Student: The target is the bacterial CopZ zinc binding domain-containing protein, and the binder is a nanobody of 114 residues. Both are numbered straight along the chains shown, not by an antibody scheme.
Target sequence: MAENCECPPEGGTTTREPATAGSSLACPACAQSGKTIDTLTLKAMLVHSLTELREVDYRFCRTSECSVVYYSADGEQQFLERDLRETVHNKHPDDDGVFVCYCFRHTPQSIKRELAETGLSTVVASITAGIQAGQCACDIRNPQGDCCLGNVHAVVERAVVVDSASLRSTAS
Starting nanobody: QVQLVESGGGLVQAEGSLRLSCLVSGDTIEYYGMGWYRQAPGKQREFVARIFFNGKTDYADSVRGRFTISKDNSKKTLYLQMGSLQPEDTAVYYCRLVSIRPYWGQGTQVTVSS

Predicted complex (target, then binder):
Amino acid sequence: MAENCECPPEGGTTTREPATAGSSLACPACAQSGKTIDTLTLKAMLVHSLTELREVDYRFCRTSECSVVYYSADGEQQFLERDLRETVHNKHPDDDGVFVCYCFRHTPQSIKRELAETGLSTVVASITAGIQAGQCACDIRNPQGDCCLGNVHAVVERAVVVDSASLRSTAS
Amino acid sequence: QVQLVESGGGLVQAEGSLRLSCLVSGDTIEYYGMGWYRQAPGKQREFVARIFFNGKTDYADSVRGRFTISKDNSKKTLYLQMGSLQPEDTAVYYCRLVSIRPYWGQGTQVTVSS
């Protein structure tokens, strides 16, 4: 398994670990606890000079309504979505045009289109094959710094439920 | 070049009231948490109050119930309404905004006479 792309077991939405017992782990804008993120991901995502990065731990803000994407664990620094090269799926869960898989460039729109046209979704199998072939680089391509499969599974599951509900509503 | 400018400090008698303002230039404020801190002579700077982007607030125990933090995103201004002031509230009050780096104002003096 490639060192640079370590996807969690299927069904996981959390990557490396839950918040530690540290006291100031909360997002300075929303107060919610984020998750640990590797500084390598920030280096790949930020549009600013990397001289703005400090030698501290960084966290990813998981709050969809909060514009903060990354913050320093000491609360002295935060980066907004506008500071990134990518639009963050977590901040736009209802925007079908935002990538849900950045390595292989899948969107909710493309997933929903396949389901509507064929009745099946192949996206999880396709991504899994790419990961097994060593082609994934989630640590530098996904703003969350982790495997996209959790988010992709959630999009497919929601799309199947909506599709089934639409078929029922056309009766009568 | 984010800049923060505090105003509204001054001399007030005990049990009096003051309203501090912090005008932010160079950025919007709606996406940020902001706060007030204070430093009395010979003491370390201490937290007073903060307001999160969603309007939730947090206060130091020493000011809870007497001070109210608020912000007006359209005016780019953070406020601290201070009531029931005591001589122990005498300090320089600083506004703080955290962005790519922390920004502080220059401070406004509040002096509470007995």
């Amino acid at each position: 398994m490639a060192e640079n792309c370590e996807c969690p077991p299927e069904g996981g939405t959390t990557t490396r670990e839950p918040a530690t017992a540290g006291s100031s782990l909360a997002c300075p804008a929303c107060a919610q606890s984020g998750k640990t993120i590797d500084t390598l991901t920030l280096k790949a995502m930020l549009v600013h000079s990397l001289t703005e990065l400090r030698e501290v731990d960084y966290r990813f803000c998981r709050t969809s309504e909060c514009s903060v994407v990354y913050y320093s664990a000491d609360g002295e620094q935060q980066f907004l979505e506008r500071d990134l090269r990518e639009t963050v799926h977590n901040k736009h869960p209802d925007d079908d045009g935002v990538f849900v898989c950045y390595c292989f460039r899948h969107t909710p729109q493309s997933i929903k289109r396949e389901l509507a046209e064929t009745g099946l979704s192949t996206v999880v199998a396709s991504i899994t094959a790419g990961i097994q072939a060593g082609q994934c680089a989630c640590d530098i391509r996904n703003p969350q710094g982790d495997c996209c499969l959790g988010n992709v599974h959630a999009v497919v599951e929601r799309a199947v439920v909506v599709d089934s509900a639409s078929l029922r509503s056309t009766a009568s | 070049q984010v800049q923060l400018v505090e105003s509204g400090g001054g001399l007030v008698q005990a049990e009096g009231s003051l309203r501090l303002s912090c005008l932010v230039s160079g950025d919007t404020i709606e996406y940020y948490g902001m706060g007030w801190y204070r430093q009395a002579p010979g003491k370390q700077r201490e937290f007073v109050a903060r307001i999160f982007f969603n309007g939730k607030t947090d206060y130091a125990d020493s000011v809870r119930g007497r001070f109210t933090i608020s912000k007006d995103n359209s005016k780019k201004t953070l406020y601290l309404q201070m009531g029931s002031l005591q001589p122990e509230d005498t300090a320089v009050y600083y506004c703080r905004l955290v962005s790519i780096r922390p920004y502080w104002g220059q401070g406004t003096q509040v002096t509470v006479s007995s």
How does the starting design sit?

Tutor: All three of its loops take part. In CDR1, D27 forms a salt bridge with target R82, Y31 packs against S67 and L80, and Y32 packs against Q78 and L80 and hydrogen-bonds to R82. In CDR2, F52 covers the target's P28-A31 stretch, while F53 lies against A29, C30, E65 and C66 and pairs with A29 backbone to backbone. In CDR3, R96 forms a salt bridge with E76 and R101 one with E52, V98 packs against E76 and Q77, and S99 and I100 line up along the Q77-Q78 strand. Keep in mind that these structures and outcomes are all computed; no assay stands behind them.

Student: Start with F53 in CDR2, among A29, C30, E65 and C66. What does the mutation F53W do?

Tutor: It is expected to hurt. W53 keeps every listed contact of F53, including the backbone pairing with A29, so the contacts don't explain the result. Tryptophan's extra size may be unwelcome here, but that is only an inference. The working design keeps F53.

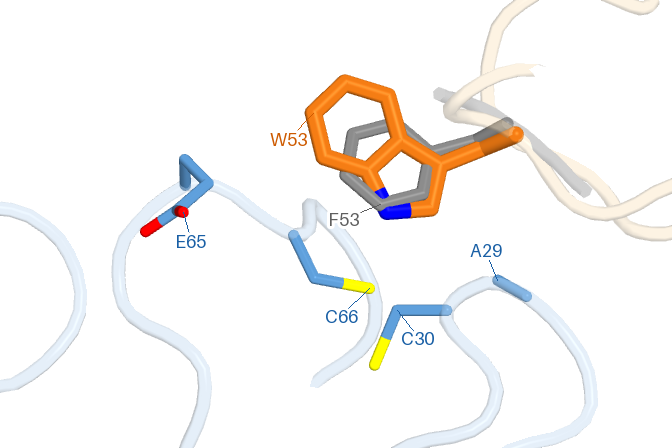
F53W in CDR2, with the old side chain in gray, the new one in orange and target residues A29, C30, E65 and C66 in blue. Each close-up shows one of several predicted models, with close polar atoms joined by dashes; the discussion ignores those that don't recur across predictions.

Student: G33 in CDR1 has no side chain and only grazes P28 and A29. What about G33F?

Tutor: Predicted binding is much weaker. The model can't settle on a reliable placement for F33, so there are no new contacts to read. The likely reason is size: a large ring replaces a residue with no side chain, close to the target. G33 stays.

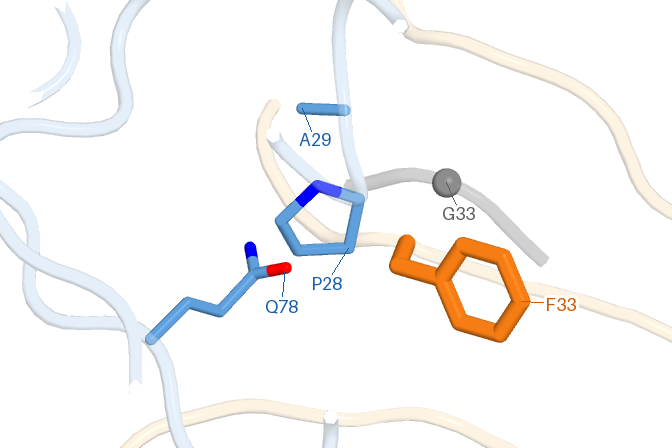
G33F in CDR1, shown with target residues P28, A29 and Q78.

Student: Next is F52, the CDR2 ring over P28, A29, C30 and A31. How does F52Y fare?

Tutor: It comes out ahead in the prediction. Y52 packs against the same four residues, and no new hydrogen bond appears. The only chemical difference is the added hydroxyl, so its polarity may suit this spot, though the contacts don't show how. The working design now carries Y52.

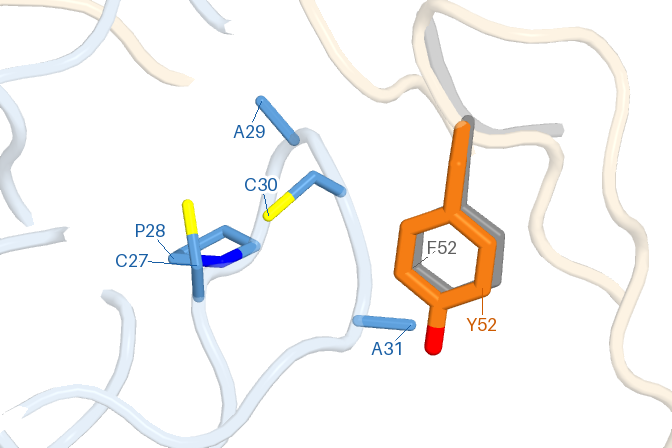
F52Y in CDR2, shown with target residues C27, P28, A29, C30 and A31.

Student: Back to position 53, this time with a charge: F53E?

Tutor: That mutant comes out behind. E53 keeps the backbone pairing with A29 and gains hydrogen bonds to S67, to both its side chain and its backbone. In exchange it gives up the packing against C30, E65 and C66. A charged side chain probably makes a poor substitute for a greasy one here, even with new hydrogen bonds. F53 remains.

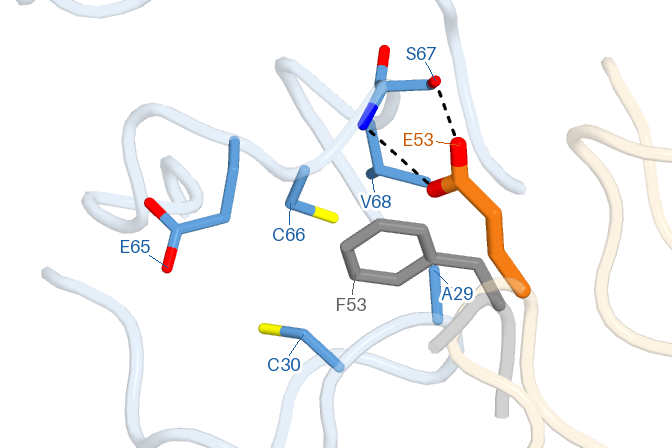
F53E in CDR2, shown with target residues A29, C30, E65, C66, S67 and V68.

Student: Now a double mutant, Y32N+Y52H, which changes an aromatic in CDR1 and another in CDR2. What happens?

Tutor: Predicted binding is far weaker. N32 loses the packing against L80 and the hydrogen bond to R82, and is left grazing Q78. H52 gains a hydrogen bond to the backbone of P28 but keeps only A29 from the old packing surface. Lost aromatic contact is a reasonable inference, but the pair doesn't show which mutation matters more. Both tyrosines stay.

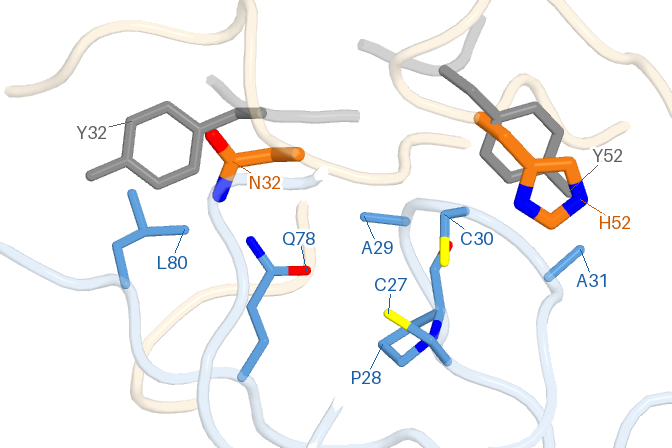
Y32N and Y52H, shown with target residues C27, P28, A29, C30, A31, Q78 and L80.

Student: Another pair: F53I+P102T. P102 is in CDR3 and makes only slight contact with E76.

Tutor: This mutant is expected to help. I53 keeps the backbone pairing with A29 and packs against A29, C30 and C66, no longer against E65. T102 hydrogen-bonds to E76, both side chain and backbone. Elsewhere, N54 gains a hydrogen bond to the backbone of C30, and Y31 gains one to Q78 through its own backbone. Threonine's polar group plausibly contributes, but the two mutations can't be credited separately. The working design takes on both I53 and T102.

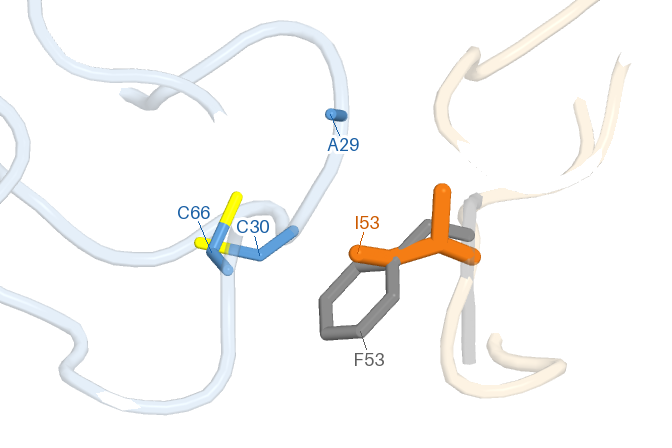
F53I in CDR2, with the old binder laid onto the new pose and target residues A29, C30 and C66 shown.

Student: What if both CDR2 positions become phenylalanine again, as Y52F+I53F, with T102 kept?

Tutor: Predicted binding drops sharply. F52 touches the same residues as Y52, and F53 regains E65, but N54 loses its hydrogen bond to the backbone of C30. That loss may be part of the answer, though the pair leaves the two positions' shares unknown. Y52 and I53 stay.

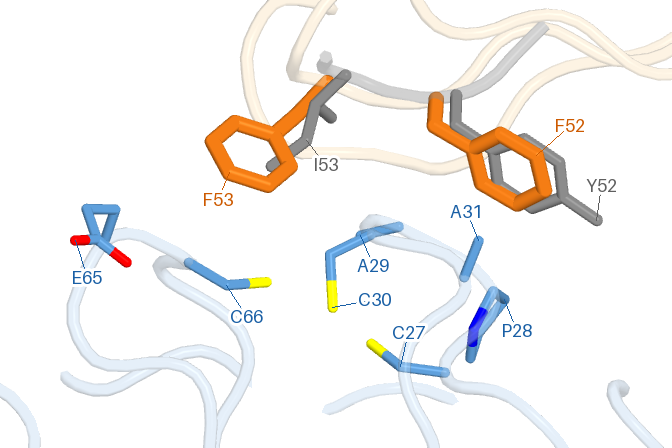
Y52F and I53F in CDR2, shown with target residues C27, P28, A29, C30, A31, E65 and C66.

Student: Turn to R96 in CDR3, which bridges to E76 and hydrogen-bonds to the backbone of G75. How about R96S?

Tutor: It is expected to hurt. S96 has no lasting contact with the target, so both of those interactions disappear. T102 also loses its hydrogen bond to the side chain of E76, and I100 its packing against H48, while V98 picks up P28. A short, neutral serine can't replace arginine's charge pairing, which is the likely cause. R96 stays.

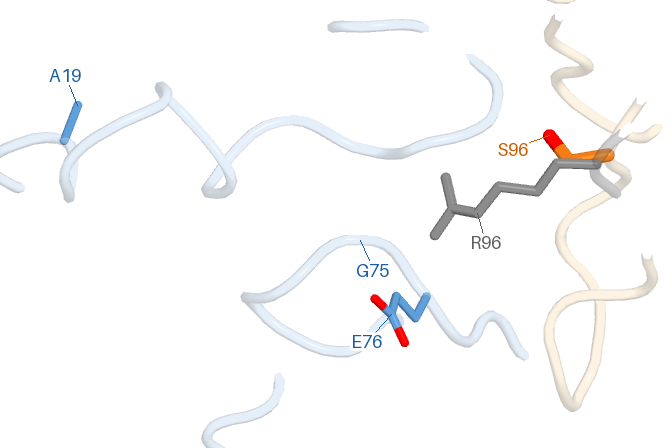
R96S in CDR3, shown with target residues A19, G75 and E76.

Student: And Y32V+I100L? I100 packs against H48 and F79 and runs along Q77 and Q78.

Tutor: This one falls far behind in the prediction. L100 keeps its packing and its backbone hydrogen bond to Q77 but loses the backbone pairing with Q78. V32 only brushes Q78, without tyrosine's packing against L80 or its hydrogen bond to R82. Valine can't make that hydrogen bond, a plausible part of the loss, but the two effects aren't separated. The working design is unchanged.

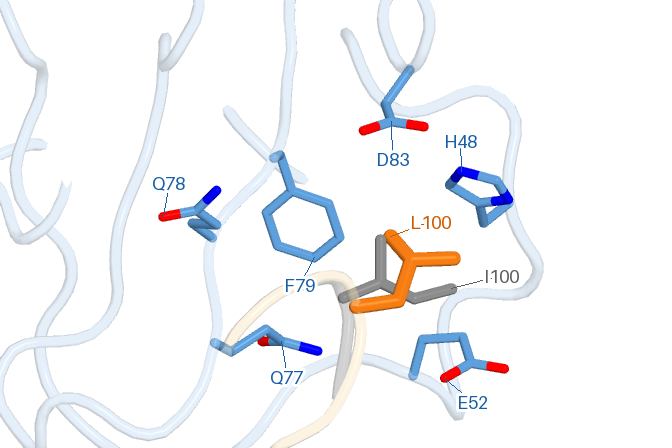
I100L in CDR3, shown with target residues H48, E52, Q77, Q78, F79 and D83.

Student: What about two greasy replacements in CDR3, R96M+S99I?

Tutor: Predicted binding is much weaker. Neither new residue gets a trustworthy placement, so R96's bonds to G75 and E76 and S99's backbone pairing with Q78 all go missing. Methionine has no charge to offer E76, which probably matters, but S99I's share can't be told. R96 and S99 stay.

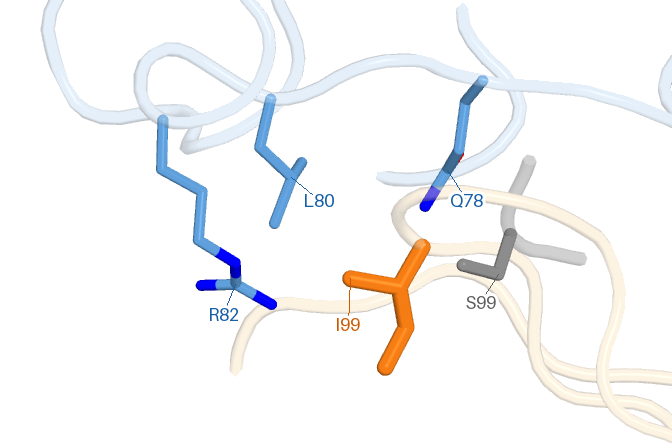
S99I in CDR3, shown with target residues Q78, L80 and R82.

Student: G33F+I53V puts phenylalanine at 33 again, with a smaller greasy residue at 53. Does that change things?

Tutor: No, this mutant also comes out far behind. F33 now packs against P28. V53 keeps the backbone pairing and A29 but loses C30 and C66. G33F was just as costly alone in an earlier design, so its bulk is a likely culprit here; whether I53V adds harm is unknown. G33 and I53 remain.

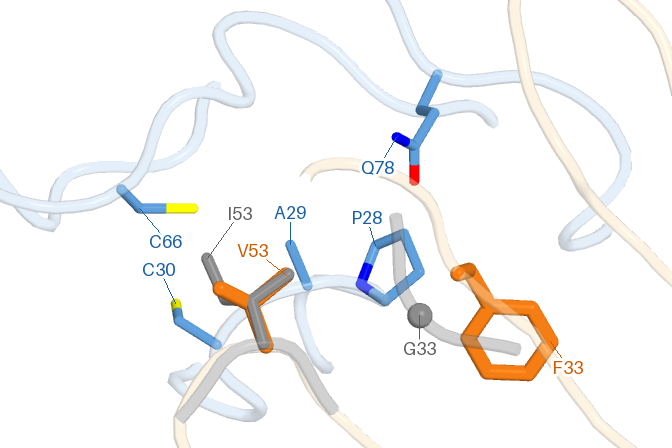
G33F and I53V, shown with target residues P28, A29, C30, C66 and Q78.

Student: Then Y32V+R96F, which removes a tyrosine from CDR1 and a charge from CDR3?

Tutor: It is expected to hurt badly. V32 again merely skims Q78, and F96 finds no stable partner, so the salt bridge with E76 is gone. N54's hydrogen bond to C30 and T102's to the E76 side chain vanish as well. Losing the arginine's charge probably contributes, but the pair doesn't isolate it. Y32 and R96 stay.

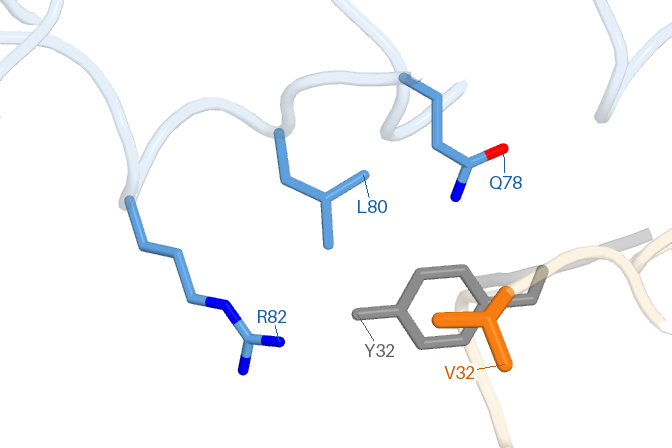
Y32V in CDR1, shown with target residues Q78, L80 and R82.

Student: Y31 in CDR1 packs against S67 and L80, and its backbone hydrogen-bonds to Q78. What does Y31H do?

Tutor: Predicted binding is stronger. H31 keeps all of those contacts and adds a hydrogen bond to S67. A smaller, polar ring seems to suit a spot with both a serine and a leucine, as an inference. H31 joins the working design.

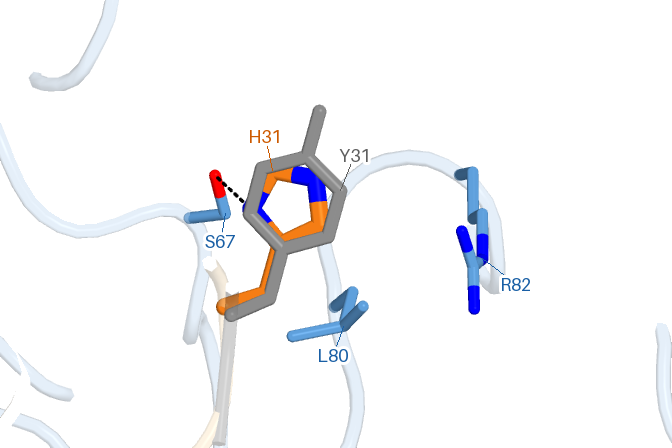
Y31H in CDR1, shown with target residues S67, L80 and R82.

Student: With H31 in place, what about Y32N on its own?

Tutor: It makes almost no difference to the prediction. N32 gives up the hydrogen bond to R82 and most of the contact with Q78. Meanwhile V98 gains P28 and a backbone hydrogen bond to Q78, and T102 gains a backbone pairing with E76. Those gains may offset the loss. With no clear advantage, Y32 is kept.

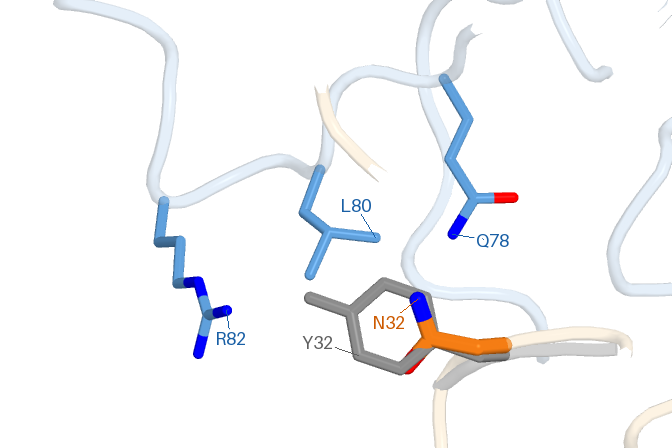
Y32N in CDR1, shown with target residues Q78, L80 and R82.

Student: And N54D, where N54 hydrogen-bonds to the backbone of C30?

Tutor: Predicted binding is about level with the working design. D54 loses that hydrogen bond and has no steady contact of its own. V98 gains a backbone hydrogen bond to Q78 while H31 loses one, so those changes may roughly cancel. N54 stays.

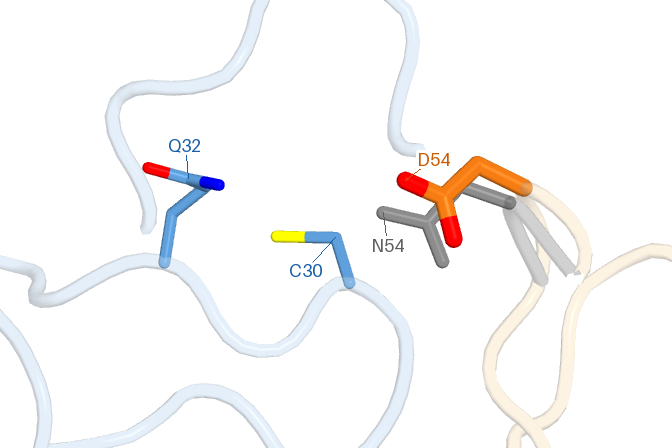
N54D in CDR2, shown with target residues C30 and Q32.

Student: So which design is the best overall?

Tutor: The one carrying Y31H, F52Y, F53I and P102T, which is predicted to bind far better than the start.
Final nanobody: QVQLVESGGGLVQAEGSLRLSCLVSGDTIEHYGMGWYRQAPGKQREFVARIYINGKTDYADSVRGRFTISKDNSKKTLYLQMGSLQPEDTAVYYCRLVSIRTYWGQGTQVTVSS

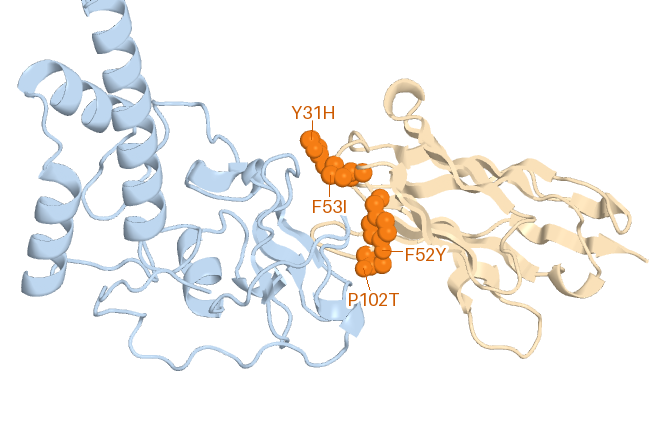
The whole final complex, with the target in pale blue, the binder in pale orange, and the side chains that differ from the start as orange spheres.

Student: What does this target want from a binder, then?

Tutor: The predictions favor a mixed surface. At 52, over P28-A31, they favor an aromatic with a hydroxyl: tyrosine comes out ahead of phenylalanine, and histidine appears only in a poor pair. At 53, beside A29, C30 and C66, they favor a mid-sized greasy residue. Isoleucine does well there, though it arrived together with T102, while tryptophan and glutamate each come out behind phenylalanine. Position 33 should stay glycine, since phenylalanine is costly there.

At 31, histidine suits S67 and L80. At 96, keep arginine's positive charge facing E76: serine alone hurts, and methionine and phenylalanine appear only in poor pairs. Threonine at 102 also reaches E76, but its own benefit isn't isolated.

Positions 32 and 54 look more forgiving, as asparagine at 32 and aspartate at 54 each change little in the latest design. Valine at 32 is doubtful, having appeared only in poor pairs. The same caution covers isoleucine at 99 and leucine at 100, where the present residues pair with the Q78 backbone. D27 and R101 form salt bridges with R82 and E52, but no mutation tests them, so their importance remains a guess.